# A minibinder against a Bacillota serine acetyltransferase

The binder covers a surface of this serine acetyltransferase made of short strands, the loops beside them and a stretch near the start of the chain. Nonpolar patches lie there among acidic and basic side chains.

Target sequence: MLLKVEKLVKMYKIPILGGGGAKELNYLLGVDIPRCVVIGKNVMFPHNSIGTVIHDNTVIEDNVKIYQNVTLGRADVYKSSKDANTEFKGFHIKEGACICAGAKLICKKGTLVVGKNAVVGANAVLLNSIGDNEIWSGVPAKFIGMRDRVELDIEGENEIT

The starting binder has 84 residues and meets the target through its second, third and fourth helices: SREKIEMVERILSLVRNGEYDALKRYLKEIIAEMDRRIDEGEGAIRANGAMYLVSKRLLEYLREGDYEELEDIAEIYLEMLKAQ

Co-folded model of the target and the binder:
């Protein structure tokens, strides 16, 4: 289906188009980000997020980094679909959060929330929501500290308040 | 959904009528309510997430005085909502 160039350019300004328009390219690169994932602006996928799989019920806010080999998934993947827990809602990755390489975010029920500017350490297995500015790591992930404040990006986070 | 269509129609009315202070307050209300629904697991997370992020973007355009872009994005989003 052919769309007018003007409409296509405007559609790129809408956050919810980021995943959907690139589905086939993502498949070729070994990345599975469903087109229905809601993605904010300036979301970074370092190393093209090779091996990253994100559940389609995910909201990713602005300035989030999601590295390679990350999984956002349900806790009941070993069950048949008829036995699956219906209380699962999704993932909410808030502004400025960093999901480091190999991290596994596994949600049993409700929404698993990663707070603003929170960090999930490399290869961590996160089973519960975490608060703003919190750093969690390990298997299973444990709280290991706080960030003092959002580290400033020289490209302009201080310019836009 | 019907609720979200009505929200965007109200946004469009406010920007077209130049009611920018009212639009700013309304967008902030939407953002807060959508954030709450997402985190509490109320309703459809993708639909609430989309409204949440679009509203944040519209508020940015409003603060920058870019009313034409605000209206364009809202119209496209309204089209998408009606096509569902």
């Amino acid at each position: 289906m052919l769309l007018k160039v003007e409409k296509l350019v405007k559609m790129y300004k809408i956050p919810i188009l980021g995943g959907g328009g690139a589905k086939e390219l993502n498949y070729l690169l070994g990345v599975d980000i469903p087109r229905c994932v809601v993605i904010g602006k300036n979301v970074m996928f370092p190393h093209n997020s090779i091996g990253t799989v994100i559940h389609d019920n995910t909201v990713i806010e602005d300035n989030v980094k999601i590295y390679q080999n990350v999984t956002l998934g349900r806790a009941d993947v070993y069950k048949s679909s008829k036995d699956a827990n219906t209380e699962f809602k999704g993932f909410h990755i808030k502004e400025g959060a960093c999901i480091c390489a190999g991290a596994k975010l596994i949600c049993k029920k409700g929404t698993l929330v990663v707070g603003k500017n929170a960090v999930v350490g490399a290869n961590a297995v996160l089973l519960n929501s975490i608060g703003d500015n919190e750093i969690w790591s390990g298997v299973p992930a444990k709280f290991i500290g706080m960030r003092d404040r959002v580290e400033l990006d020289i490209e302009g986070e201080n310019e836009i308040t | 959904s019907r609720e979200k269509i009505e929200m965007v129609e109200r946004i469009l009315s406010l920007v077209r009528n130049g009611e920018y202070d009212a639009l700013k307050r309304y967008l902030k209300e939407i953002i807060a309510e959508m954030d709450r629904r997402i985190d509490e697991g109320e309703g459809a997370i993708r639909a609430n997430g989309a409204m949440y992020l679009v509203s944040k973007r519209l508020l940015e355009y409003l603060r920058e005085g870019d009313y034409e872009e605000l209206e364009d994005i809202a119209e496209i989003y309204l089209e998408m909502l009606k096509a569902q």

Every structure and outcome here is a computational prediction, untested by experiment. Each trial replaces binder residues in the working design, the best so far, and is compared with it.

## Leucine in place of Ile45, glutamate in place of Ala50, phenylalanine in place of Ile73

What do these replacements do together? They are expected to reduce affinity. Leu45 keeps its neighbors and adds the target's Thr58, while Glu50 rests against the target's Val38. Phe73, however, gives up packing on the target's Lys13 and Ile14. The binder shifts, and no one replacement can be blamed.

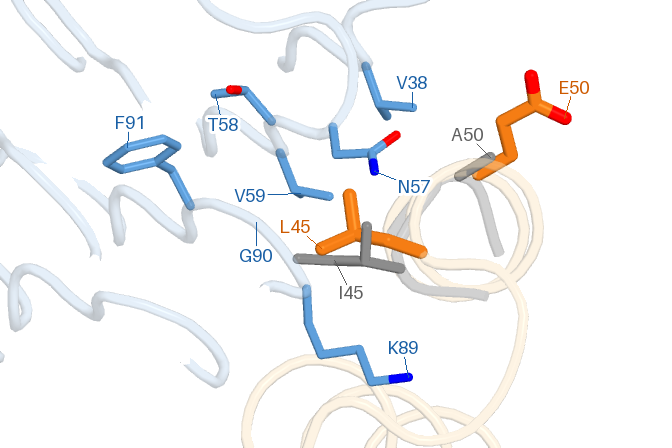
Leu45 and Glu50 near the target's Val38, Asn57 and Val59, with old side chains gray, new ones orange and target residues blue. Dashes in these pictures mark polar contacts in a single prediction; only those that persist from model to model count as bonds in the text.

## Glutamine in place of Asp39

Can a neutral amide stand in for this acid? The variant is expected to be a weaker binder. From the second helix, Asp39 hydrogen-bonds to the target's His92, forms a salt bridge with Lys94 and packs on Val113. Glutamine loses all of this, suggesting that the short, charged side chain matters.

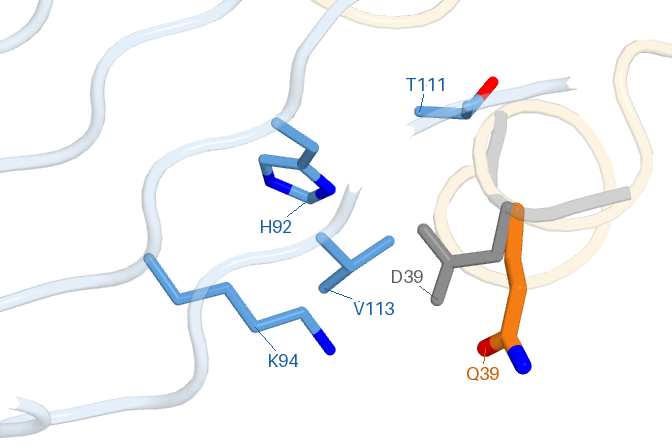
Glutamine in place of Asp39, by the target's His92, Lys94 and Val113.

## Threonine in place of Ile38, histidine in place of Glu60

How does this pair fare? It is predicted to be very harmful. In the working design, Ile38 packs on the target's His92 and Glu60 pairs with the target's Lys41. The variant has no reliable placement, so less nonpolar bulk and lost charge are both only possible causes.

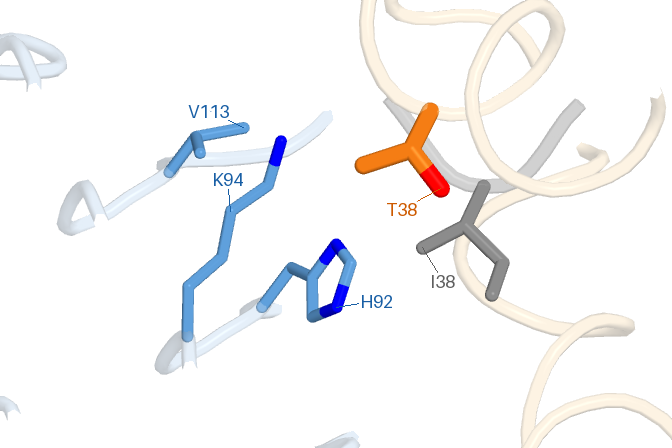
Threonine in place of Ile38, overlaid on the earlier pose near the target's His92.

## Phenylalanine in place of Leu53

Is a larger hydrophobic residue welcome in the third helix? Predicted affinity falls sharply. Leu53 nestles among the target's Pro15, Val38, Ile39, Val59 and Glu61. With phenylalanine no convincing complex emerges, perhaps because a rigid ring fits that space poorly.

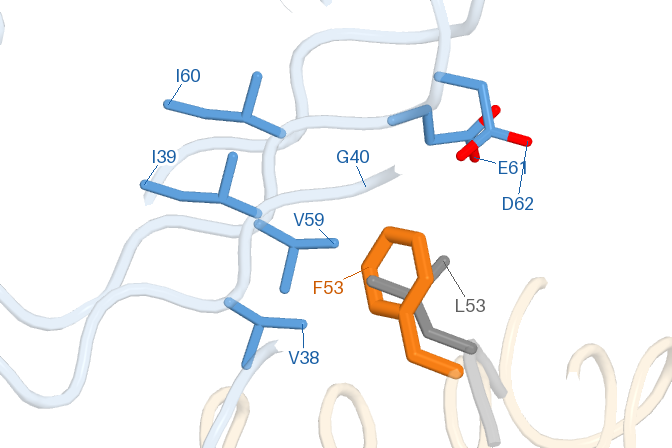
Phenylalanine in place of Leu53, by the target's Val38, Ile39 and Val59.

## Glycine in place of Ala50, valine in place of Leu53, arginine in place of Glu60

What follows from reworking the third helix this way? A far weaker binder is expected, and its position is uncertain. Glycine can loosen a helix, valine has less reach than leucine, and arginine would face the target's positive Lys41. Any of these could contribute.

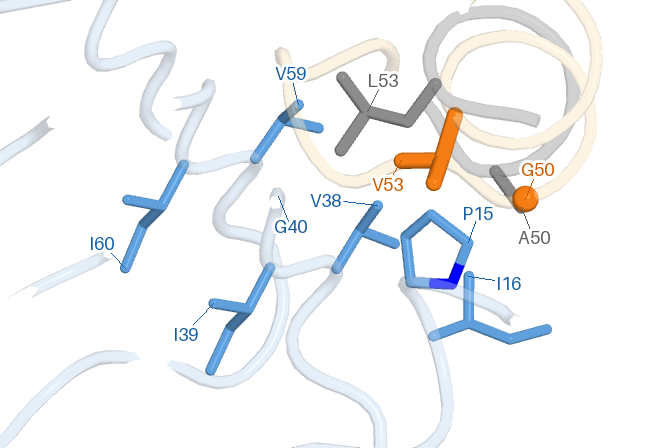
Gly50 and Val53, overlaid on the earlier pose near the target's Pro15, Val38 and Val59.

## Glutamate in place of Gly49, lysine in place of Glu60

Does the third helix accept these charges? They are expected to reduce affinity greatly, leaving no dependable pose. Gly49 grazes the target's Val38 and Val59, where an acid may find little room or compensation. Lysine also removes the acidic partner of the target's Lys41.

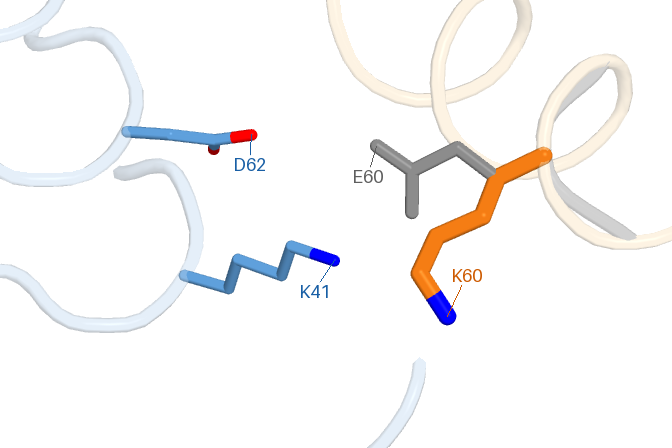
Lysine in place of Glu60, overlaid on the earlier pose by the target's Lys41 and Asp62.

## Leucine in place of Ile45, isoleucine in place of Gly49, glutamate in place of Asp72

How does the binder take this combination? The prediction is strongly harmful, with no trustworthy complex. Leu45 and Glu72 preserve the old chemistry, though Glu72 lengthens the acid that pairs with the target's Lys10. Crowding at position 49 would fit both this trial and the previous one, but neither isolates it.

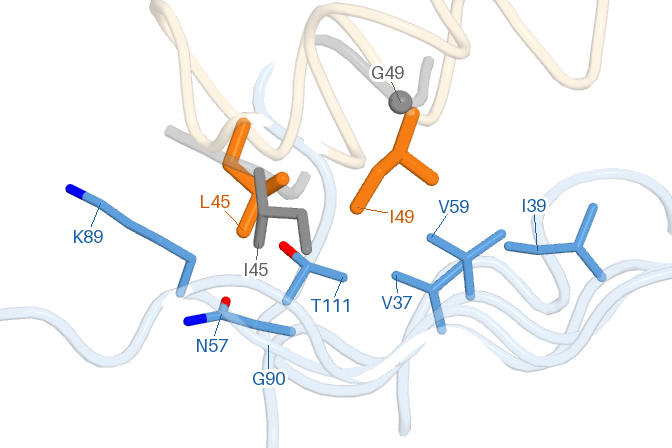
Leu45 and Ile49 near the target's Asn57, Val59 and Gly90.

## Valine in place of Ala32

Does a little more bulk in the second helix matter? It is expected to enhance affinity, and Val32 enters the working design. Neither residue touches the target consistently, so contacts do not explain the gain.

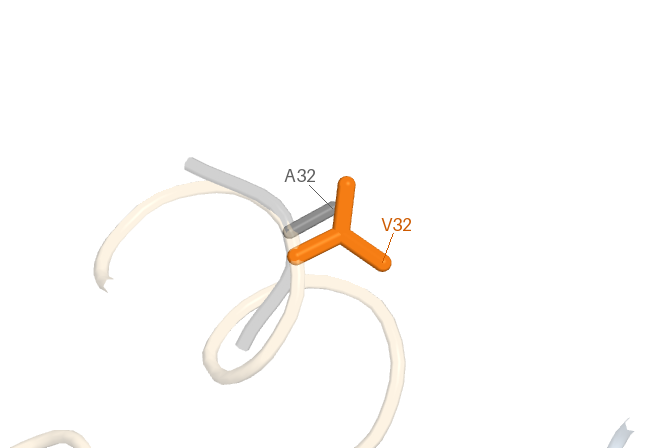
Valine in place of Ala32, with no target residue close enough to draw.

## Methionine in place of Ile38

Can a flexible chain substitute for a branched one? Here it is expected to give a much weaker binder. Ile38 packs on the target's His92, and its backbone hydrogen-bonds to Thr111. The methionine variant finds no reliable pose, leaving the reason unclear.

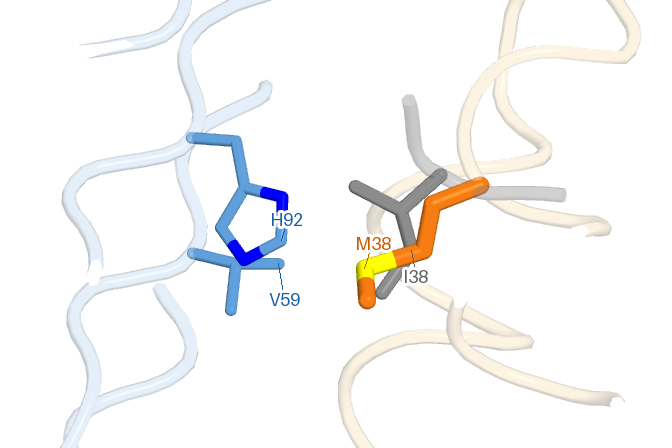
Methionine in place of Ile38, by the target's Val59 and His92.

## Glutamate in place of Asp35, arginine in place of Leu53, glutamine in place of Met80

What comes of this more polar set? It is predicted to be very harmful. Glu35 preserves the salt bridge to the target's Lys94. Arg53 loses the target's Ile39 and Glu61 while reaching Gly40, and Gln80 lets go of the target's Leu17. The binder's Arg57 also loses its salt bridge to the target's Asp62. Placing a charge in the largely nonpolar site at 53 is one plausible cost.

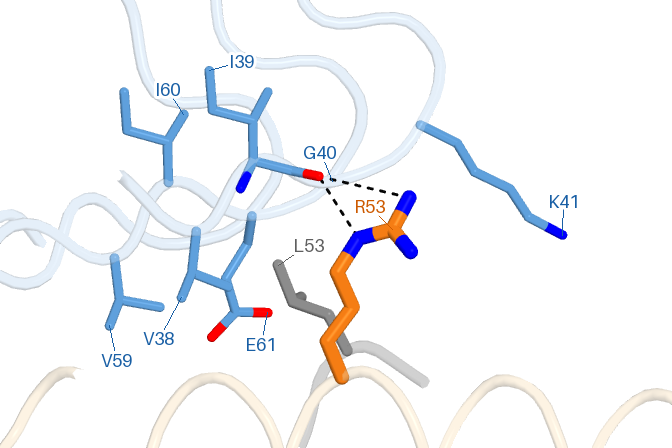
Arginine in place of Leu53, by the target's Val38, Gly40 and Glu61.

## Lysine in place of Glu60

What does this charge reversal do alone? It is expected to reduce affinity. Glu60 sits near the target's acidic Asp62 but forms a salt bridge with Lys41, whereas Lys60 only brushes the target's Glu155. The bridge apparently outweighs the nearby repulsion.

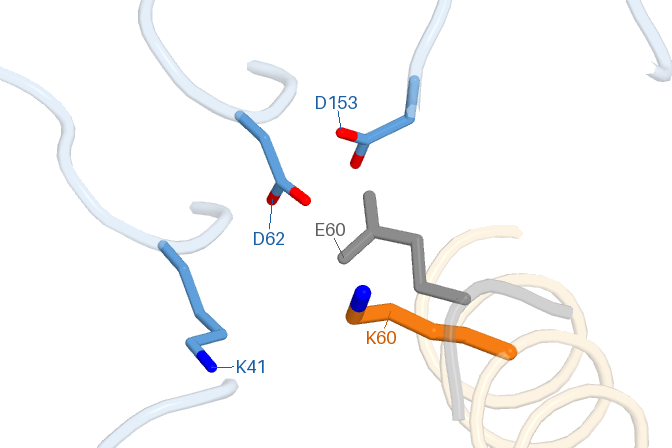
Lysine in place of Glu60, by the target's Lys41 and Asp62.

## Proline in place of Lys4, methionine in place of Ile38, methionine in place of Ala50

How do these act in combination? A stronger binder is expected, and all three join the working design. Met38 retains the target's His92 and Thr111 and adds Val59. Met50 packs on the target's Leu17, where alanine met Ile16, and Pro4 makes no lasting contact. Elsewhere, some contacts are traded. Since Met38 alone fares badly, its value seems to depend on its companions.

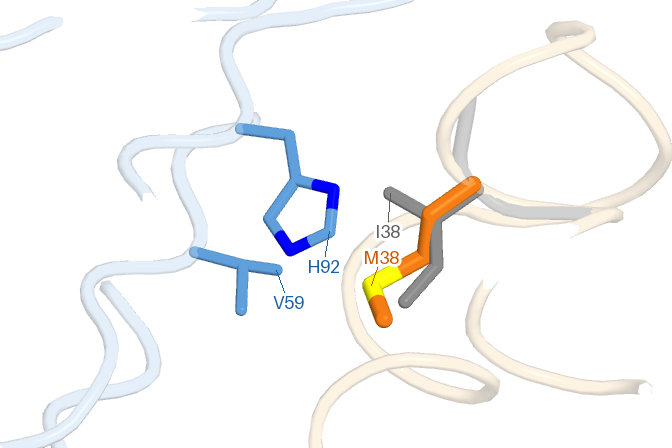
Methionine in place of Ile38, beside the target's Val59 and His92.

## Alanine in place of Asp39, phenylalanine in place of Tyr61, glutamate in place of Arg63

Does the design tolerate this trio? Predicted affinity drops steeply. Ala39 abandons the target's His92, Lys94 and Val113, while binder positions 61 and 63 have little or no contact before or after. The loss of Asp39 is the likeliest cause, in line with the glutamine trial.

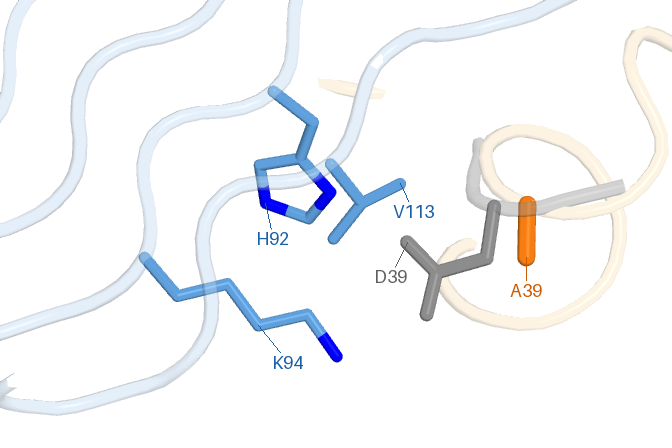
Alanine in place of Asp39, by the target's His92, Lys94 and Val113.

## Phenylalanine in place of Lys28, tyrosine in place of Leu53, tyrosine in place of Lys56

What is the effect of these aromatic rings? They are predicted to be severely harmful, and the complex becomes uncertain. Lys28 has no steady target contact, but Tyr56 cannot keep lysine's salt bridge to the target's Glu95. Tyr53 may fit poorly, as phenylalanine seems to.

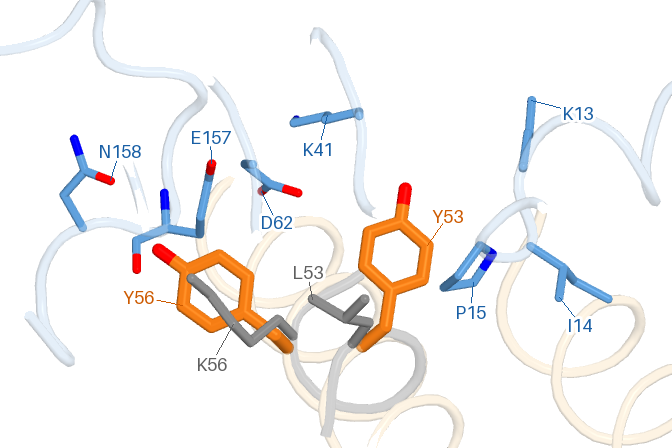
Tyr53 and Tyr56, overlaid on the earlier pose near the target's Pro15, Lys41 and Asp62.

## Methionine in place of Leu58, glutamate in place of Met80

Where does this pair leave the design? It is predicted to be helpful, and both replacements are kept. Position 58 stays off the interface. Met80 has no steady contact by now, whereas Glu80 packs on the target's Leu8 from the fourth helix. That contact may help, though Met58 could also act within the binder.

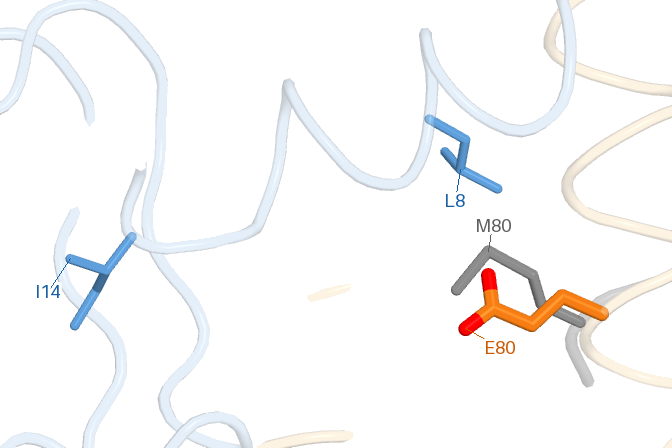
Glutamate in place of Met80, near the target's Leu8 and Ile14.

## Leucine in place of Asp35, isoleucine in place of Leu53, glutamine in place of Arg63

How does this less charged set perform? It is expected to weaken binding greatly. Leu35 forfeits the salt bridge to the target's Lys94. Ile53 keeps the target's Gly40 but loses Glu61, and Gln63 drops a faint contact with the target's Glu155 and Gly156. The lost bridge and altered packing may both count.

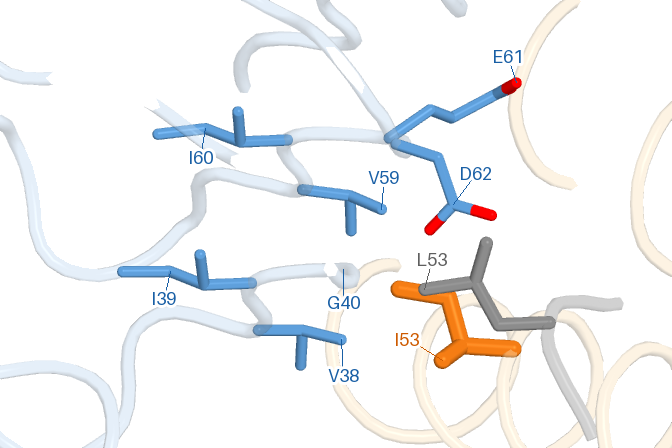
Isoleucine in place of Leu53, by the target's Gly40 and Glu61.

## The final design and what the target favors

The best design carries Pro4, Val32, Met38, Met50, Met58 and Glu80. It has a confidently modelled interface and is expected to bind far more strongly than the starting design.

Final sequence: SREPIEMVERILSLVRNGEYDALKRYLKEIIVEMDRRMDEGEGAIRANGMMYLVSKRMLEYLREGDYEELEDIAEIYLEELKAQ

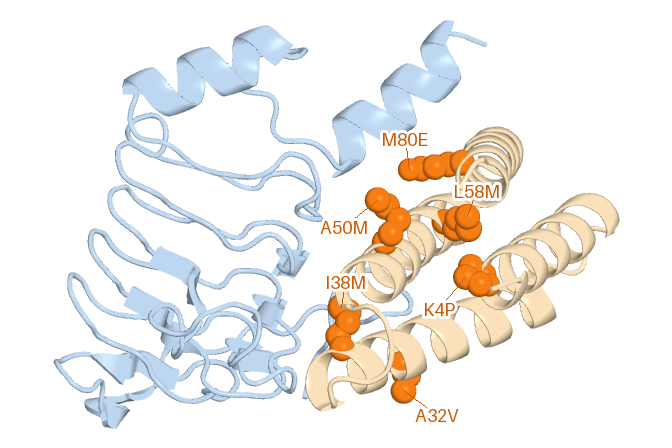
The final complex, with the target pale blue, the binder pale orange and the changed side chains as orange spheres.

The predictions favor acids at binder positions 39 and 60, facing the target's Lys94 and Lys41, and probably at 35, which also meets Lys94. They favor leucine at 53, where every alternative fares badly, although only phenylalanine is tried alone. Position 38 suits a hydrophobic side chain against the target's His92, with methionine favored only alongside Pro4 and Met50.

Around this center, the binder's Ile45 and Arg46 meet the target's Asn57, Tyr52 hydrogen-bonds to the target's Glu61, and Lys56 pairs with the target's Glu95. The binder's Met50, Ile73, Ile76 and Glu80 pack on the target's first helix, where Asp72 adds a salt bridge.

The predictions argue against neutralizing Asp39, reversing the charge at 60, putting a ring at 53 and, less certainly, enlarging Gly49.